Scientist: A tryptophan in a loop stands out at this site on the Intrasporangiaceae anti-anti-sigma factor.

The target is: MHDFSVGLSTDRGVAHVRLAGELDLAASDLFEPVVGQVLWLGVPRVWVELDRLWFCDVAGVRQLVDAYQRWREHGLAVGLRGARSPVRQVFTLTGHGHLLGVPSTDL

The starting nanobody, numbered sequentially, is: QVQLQESGGGLVQAGGSLRLSCVASGRIDDNWVMVWFRQAPGKERKFVAAILGGGTSYAESVKGRFTISRDNAKNTVHLQMNSLKPEDTAVYYCHSRKLDSPPRYWGKGTQVTVSS

Here is the predicted structure of the unmutated complex.
């Protein structure tokens, strides 16, 4: 059985998307609706919380990058945080390690 | 294709230690994640630990007690389990997959029973 869950909550105009388990292609049915829900909320910022994600493969990174880009195109400030190994390693290996972390800028 | 075989399970008293091994029959390199899951009777499989290259992660319930490690020369991953508790009783499964492809591989499992 595939182990993935996603939760969405808001706090003071910030959306929090909380991922747990394993993010890969099979997670699309649960993740894609949440990407759309964030846009519907009309909030200025979204945080994607990755601290409960034990793994993310190449397809999973692509889904997060696509969500990041879609939200940014709609004017949201977007951050990915809490990534641990091996999730951090896969982001680095695919050339997207710069998206992890919380700089003082909008990265 | 890759076949995974676990070993090292058994019966142990609480507070004891066990070392599980998982040997892969096909080539496994640093583009493969190696994972331990466990399944208690009547429950869903739950994540225990993962290793990819030098990076590791652990379920909160085992952090500080379990250590995952990898011997690429022998195509083997290990799970050192210390300070075992009755709630660690489960069938432990070795799992592996490549970072960039869909196929997933599972071992048949090894029973760990921790008595109080």
């Amino acid at each position: 059985m595939h182990d993935f869950s996603v939760g969405l909550s808001t706090d003071r105009g910030v959306a929090h998307v909380r991922l747990a388990g394993e993010l890969d292609l099979a997670a699309s049915d649960l993740f894609e609706p949440v990407v759309g829900q964030v846009l519907w909320l009309g909030v200025p910022r979204v945080w994607v919380e990755l601290d409960r994600l034990w793994f993310c493969d190449v397809a999973g990174v692509r889904q997060l990058v696509d969500a990041y880009q879609r939200w940014r195109e709609h004017g949201l400030a977007v951050g990915l945080r809490g990534a641990r190994s091996p999730v951090r390693q896969v982001f680095t290996l695919t050339g997207h390690g710069h998206l992890l972390g919380v700089p003082s800028t909008d990265l | 294709q890759v076949q995974l075989q676990e070993s090292g399970g058994g019966l142990v008293q609480a507070g004891g230690s066990l070392r599980l091994s998982c040997v892969a029959s096909g080539r496994i390199d640093d583009n493969w994640v190696m994972v331990w899951f466990r399944q208690a009777p009547g429950k869903e499989r739950k994540f225990v630990a993962a290793i990819l290259g030098g990076g590791t992660s652990y379920a909160e319930s085992v952090k500080g007690r379990f250590t995952i490690s990898r011997d690429n020369a022998k195509n083997t991953v290990h799970l050192q389990m210390n300070s075992l508790k009755p709630e660690d009783t489960a069938v432990y499964y070795c799992h592996s997959r490549k970072l960039d492809s869909p196929p997933r591989y599972w071992g048949k499992g090894t029973q760990v029973t921790v008595s109080s």

Colleague: That is the target's Trp54, next to Phe55, with acidic Glu22 and Asp24 nearby. All structures and outcomes here are computed, without experimental checks. Each trial swaps binder residues in the reference, the best design so far.

Scientist: Hypothetically, would V35I+G55Y make binding worse or better?

Colleague: Far worse, by prediction. Binder Val35 rests against target Trp54, while binder Gly55 grazes target Ser85 and Gln89. Added bulk may crowd either spot, but the variant has no reliable pose to inspect.

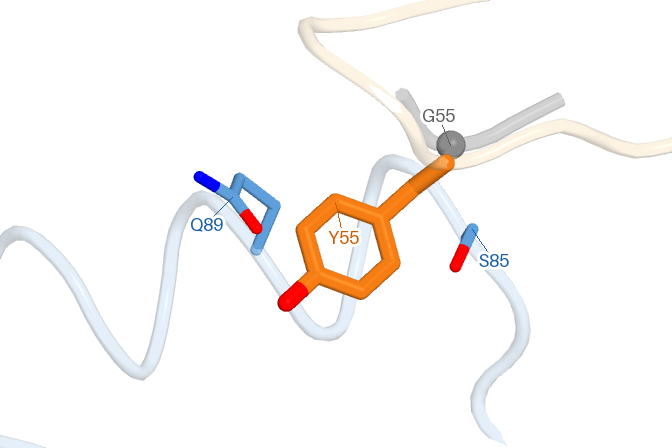
G55Y near target Ser85 and Gln89, with the old side chain gray, the new one orange and target residues blue. These views use one predicted model apiece and draw its polar contacts as dashes; the discussion ignores those that don't recur across predictions.

Scientist: Is G55I+S57D+D100F+R104G likely to be harmful?

Colleague: Yes, likely very harmful. No dependable complex emerges. Binder Arg104 can no longer pair with target Glu22 and Asp24, and replacing binder Ser57 risks its hydrogen bond to target Ser85's backbone.

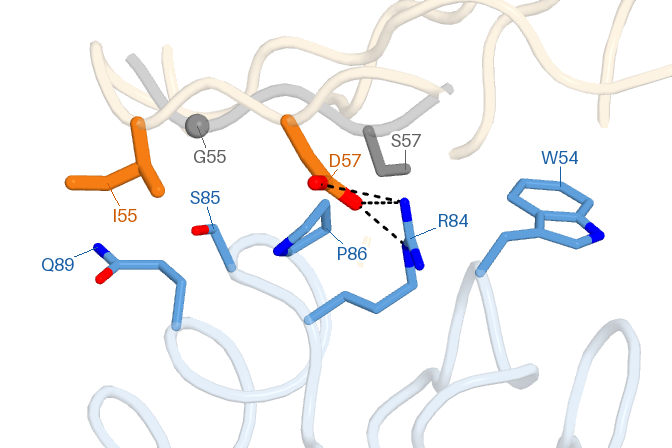
S57D and G55I near target Arg84, Ser85, Pro86 and Gln89.

Scientist: Following V35G+R97P+D100A+R104L, how does the binder compare?

Colleague: It is predicted to bind far worse, with its placement uncertain. Binder Arg97 and Arg104 both form salt bridges with target Glu22 and Asp24, and removing both charges plausibly costs that anchor.

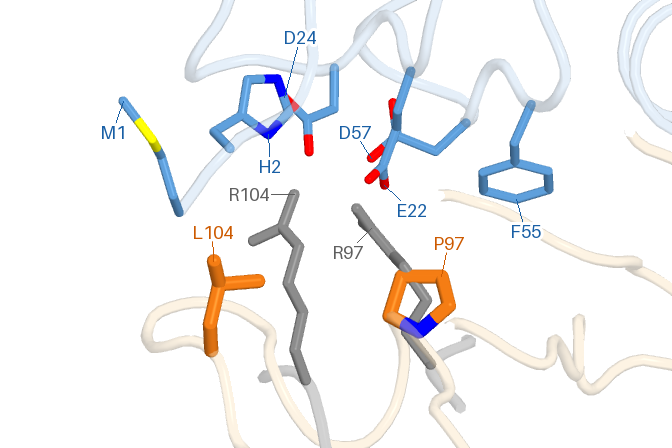
R97P and R104L laid onto the earlier pose, near target Glu22, Asp24 and Asp57.

Scientist: A50Q+G54Y: good idea or bad idea?

Colleague: Bad idea; predicted binding drops sharply. Binder Ala50 sits against target Pro86, and binder Gly54 brushes target Gln89. The larger replacements may not fit, though the model settles on no pose.

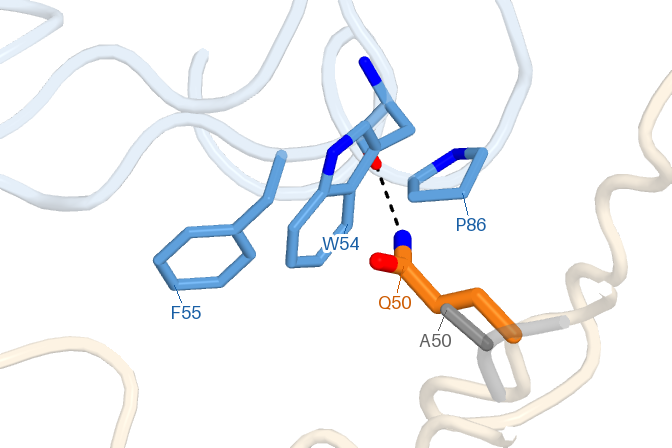
A50Q near target Trp54, Phe55 and Pro86.

Scientist: Would V33F+T56P+S57T+R97F weaken or strengthen binding?

Colleague: Weaken it greatly, the model says. Binder Val33 and Arg97 both lean on target Phe55. Phenylalanine cannot replace the arginine's salt bridges, but without a trustworthy structure the blame stays unassigned.

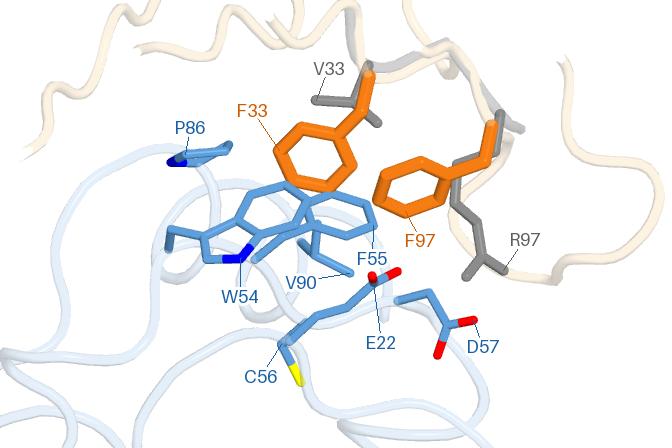
R97F and V33F laid onto the earlier pose, near target Glu22, Phe55 and Asp57.

Scientist: Is V33F+A50T likely to hurt?

Colleague: No, likely a large benefit, and this becomes the reference. Where binder Val33 meets only target Phe55, Phe33 also reaches Cys56, Pro86 and Val90. Binder position 50 shifts from target Pro86 to Trp54. The ring seems to fill a hydrophobic hollow, though the swaps share credit. V33F's earlier poor showing evidently depends on its companions.

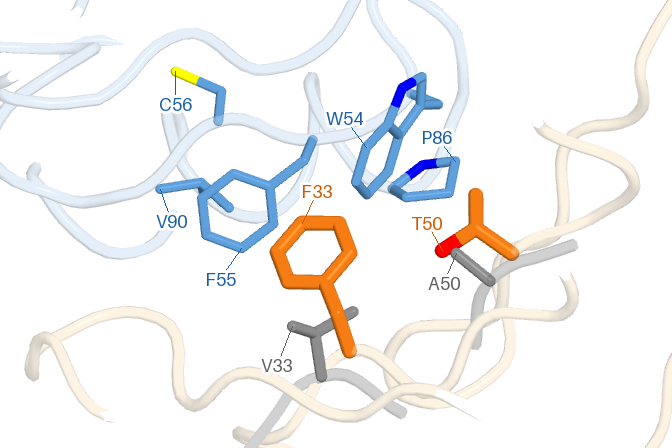
V33F and A50T among target Trp54, Phe55, Cys56, Pro86 and Val90.

Scientist: After T50L+S57W+R97W+D100I, where does the binder stand?

Colleague: Far below the reference in predicted binding, with no convincing pose. Binder Arg97's salt bridges are forfeited again, and tryptophan may be too big where binder Ser57 meets target Arg84 and Pro86.

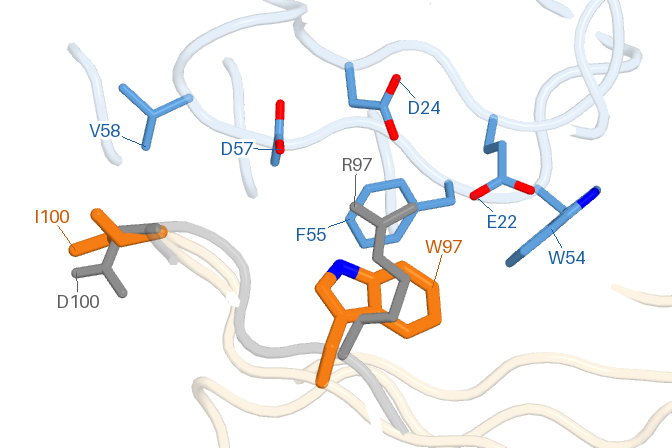
R97W and D100I laid onto the earlier pose, near target Glu22, Asp24 and Val58.

Scientist: L52N+H95W: good or bad?

Colleague: Good; predicted affinity rises greatly, and both swaps carry forward. Binder Asn52 keeps leucine's contact with target Pro86, trading a backbone hydrogen bond to Gln89 for a bond to Pro86's backbone. Binder Trp95 covers target Glu22, Trp54 and Phe55, where histidine meets only Trp54. Binder Thr50 also gains a hydrogen bond to target Trp54's backbone. Broader aromatic packing and well-placed polar groups may both contribute.

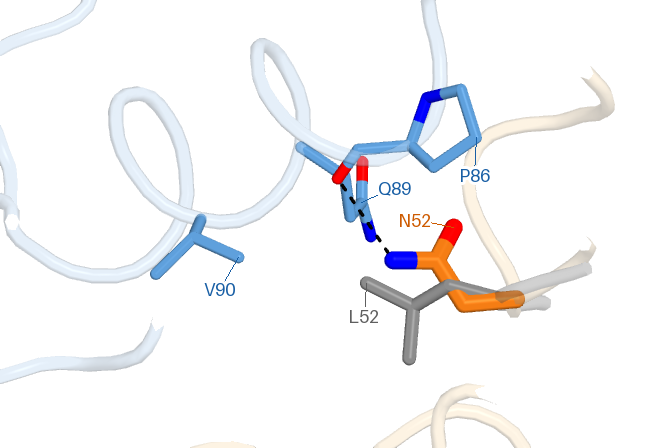
L52N near target Pro86, Gln89 and Val90.

Scientist: Hypothetically, is binding better or worse with F33Y+T56P?

Colleague: Worse, as modelled. Binder Tyr33 adds hydrogen bonds to the backbone of target Cys56 and Pro86 but loses contact with Trp54. Binder position 56 stays peripheral. Burying a hydroxyl may cost more than those bonds repay, or proline may strain the loop.

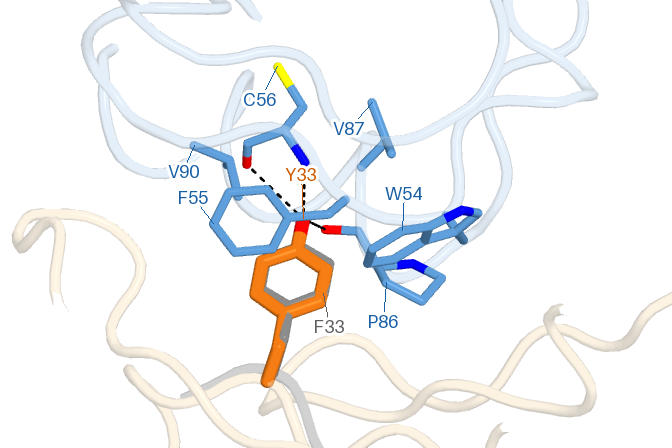
F33Y among target Trp54, Phe55, Cys56 and Pro86.

Scientist: Should we expect harm from N31L+L99M?

Colleague: No, likely neutral, so the reference stays. Binder position 31 only skims target Leu93 either way. Binder Met99 keeps leucine's backbone hydrogen bond to target Val58 and its contact with Val90, and adds Leu93, apparently to little effect.

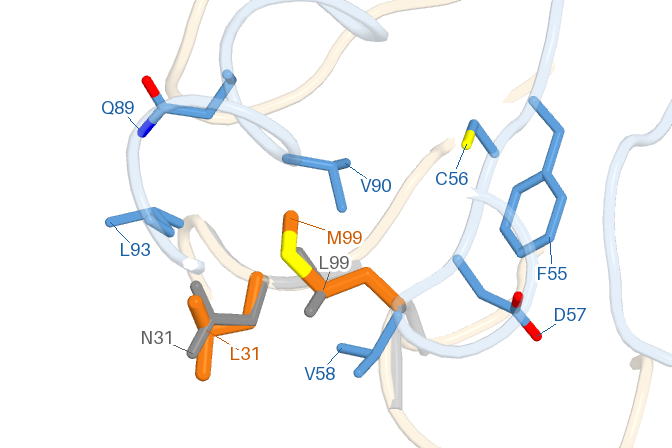
L99M and N31L near target Val58, Val90 and Leu93.

Scientist: How does F33V+V35Y+T56F+S57E compare?

Colleague: It is expected to bind far worse, and its pose is unresolved. The binder gives up the Phe33 ring spanning target Trp54 to Val90, while its Tyr35 may crowd that tryptophan.

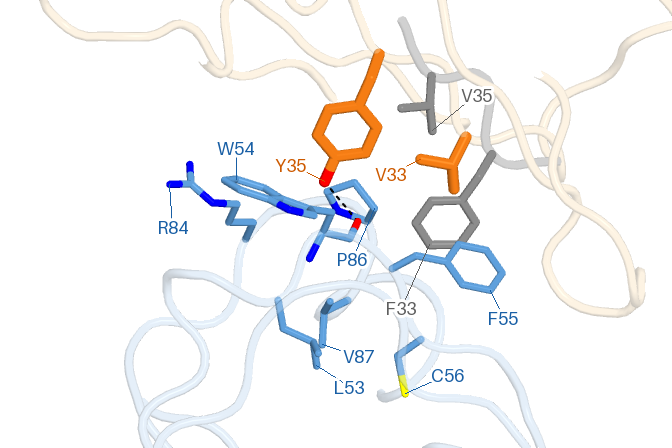
F33V and V35Y near target Trp54, Phe55 and Pro86.

Scientist: Is N31S+F33Y+T50G+G54P a good idea?

Colleague: A bad one; computed binding falls steeply. Binder Gly50 loses threonine's packing and hydrogen bond at target Trp54, and binder Leu99 loses its backbone bond to target Val58. Binder Tyr33 again gains hydrogen bonds but stops packing against target Cys56 and Val90. Together these losses probably loosen the core.

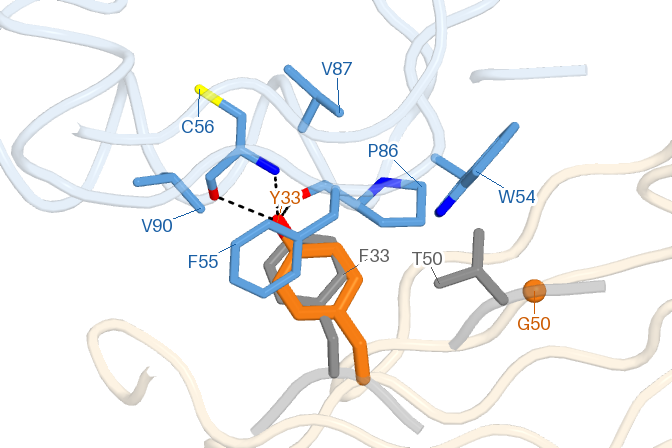
F33Y and T50G near target Trp54, Cys56, Pro86 and Val90.

Scientist: Would N31S+G55L make binding worse or better?

Colleague: Far worse in the prediction, which yields no credible complex. Both binder residues touch the target only lightly, so contacts explain little. The binder's loop may need glycine's flexibility at 55.

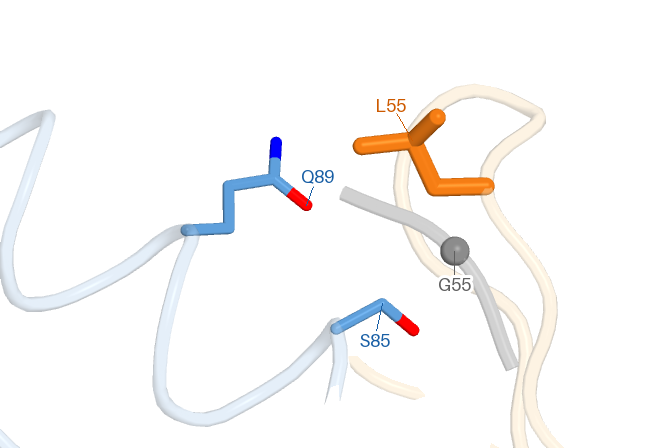
G55L near target Ser85 and Gln89.

Scientist: Is G53M+L99F likely to do damage?

Colleague: Yes, likely a great deal. Binder Met53 loses glycine's faint contact with target Gln89, while binder Phe99 keeps the backbone bond and adds packing against target Val58 and Leu93. The contacts don't account for the drop; loop strain might.

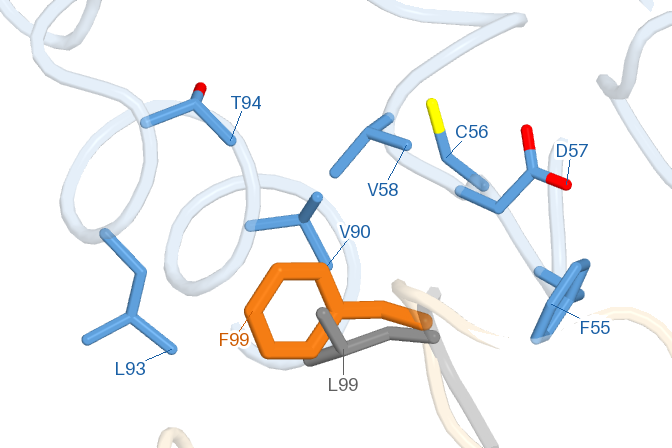
L99F near target Val58, Val90 and Leu93.

Scientist: Following N31L+T56Y+L99M+P102G, how does it fare?

Colleague: It is predicted to bind better and becomes the reference. Binder Met99 again reaches target Leu93, but N31L+L99M alone is neutral, which points to T56Y, P102G or the combination. Binder Tyr56 hardly meets the target, and Gly102 makes no lasting contact. Glycine may relax the loop, since binder Ser101 now hydrogen-bonds to target Asp57, which loses its salt bridge with binder Arg97.

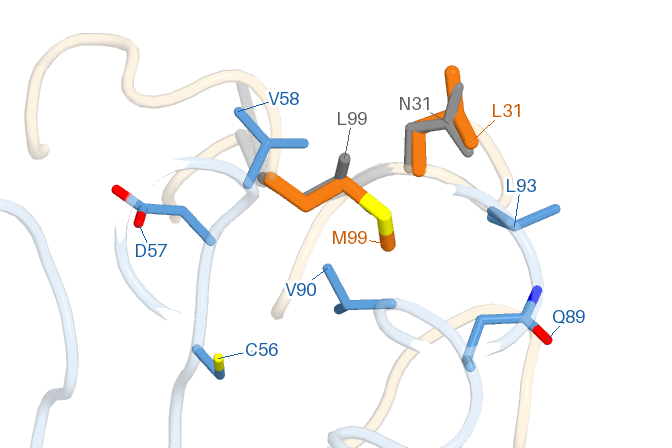
L99M and N31L near target Val58, Val90 and Leu93.

Scientist: D30E+T50V+S57A+W95R: good idea or bad?

Colleague: Bad; modelled binding drops. Binder Arg95 forms salt bridges with target Asp3 and Glu22 but gives up tryptophan's packing on target Trp54 and Phe55. Binder Val50 lacks threonine's hydrogen-bonding hydroxyl, and both it and Val35 lose contact with target Trp54. The new charge pairs seem insufficient compensation.

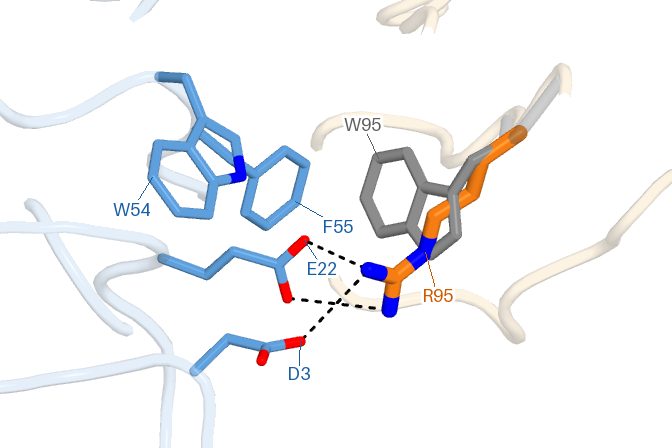
W95R near target Asp3, Glu22, Trp54 and Phe55.

Scientist: Hypothetically, would Y56R+R104Y help or hurt?

Colleague: Hurt, by prediction. Binder Arg56 gains a backbone hydrogen bond to target Ser85, but binder Tyr104 makes no stable contact where arginine pairs with target Glu22 and Asp24. Those lost salt bridges are the likelier cause.

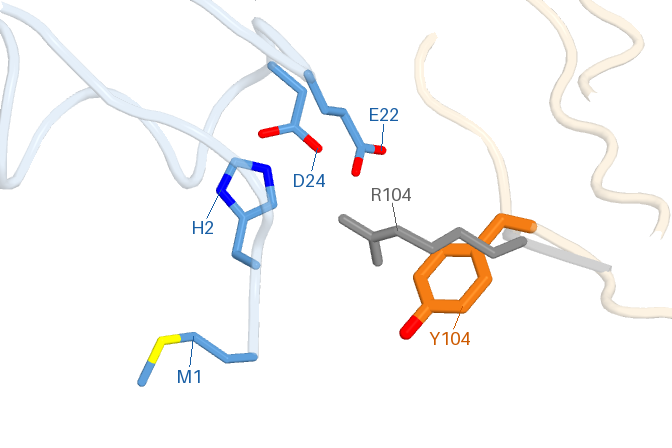
R104Y near target Glu22 and Asp24.

Scientist: Which design is best overall?

Colleague: The one carrying N31L+V33F+A50T+L52N+T56Y+H95W+L99M+P102G, with a confidently modelled interface and far better predicted binding than the start.

Its sequence is: QVQLQESGGGLVQAGGSLRLSCVASGRIDDLWFMVWFRQAPGKERKFVATINGGGYSYAESVKGRFTISRDNAKNTVHLQMNSLKPEDTAVYYCWSRKMDSGPRYWGKGTQVTVSS

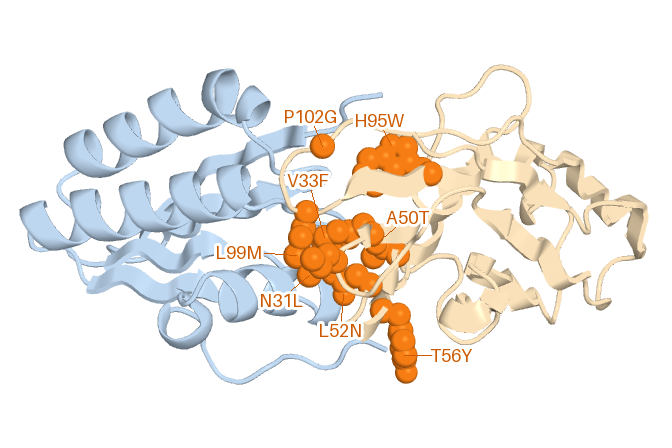
The final complex, with the target pale blue, the binder pale orange and side chains that differ from the start as orange spheres.

Scientist: So what does this target want?

Colleague: The predictions favor hydrophobic cover for target Trp54 and Phe55, supplied by binder Phe33 and Trp95, with Val35, Phe37 and Phe47 around the tryptophan. They favor small polar side chains at binder 50 and 52, where threonine and asparagine bond to the backbone of target Trp54 and Pro86. Binder Arg97 and Arg104 match target Glu22 and Asp24, while binder 99 offers a backbone bond to target Val58 and a nonpolar side chain toward Val90.

They disfavor removing those arginines, replacing binder Val35 or the glycines at 53 to 55, and trading aromatic packing for extra polar contacts. Since no trial makes a single swap, each of these preferences remains an inference.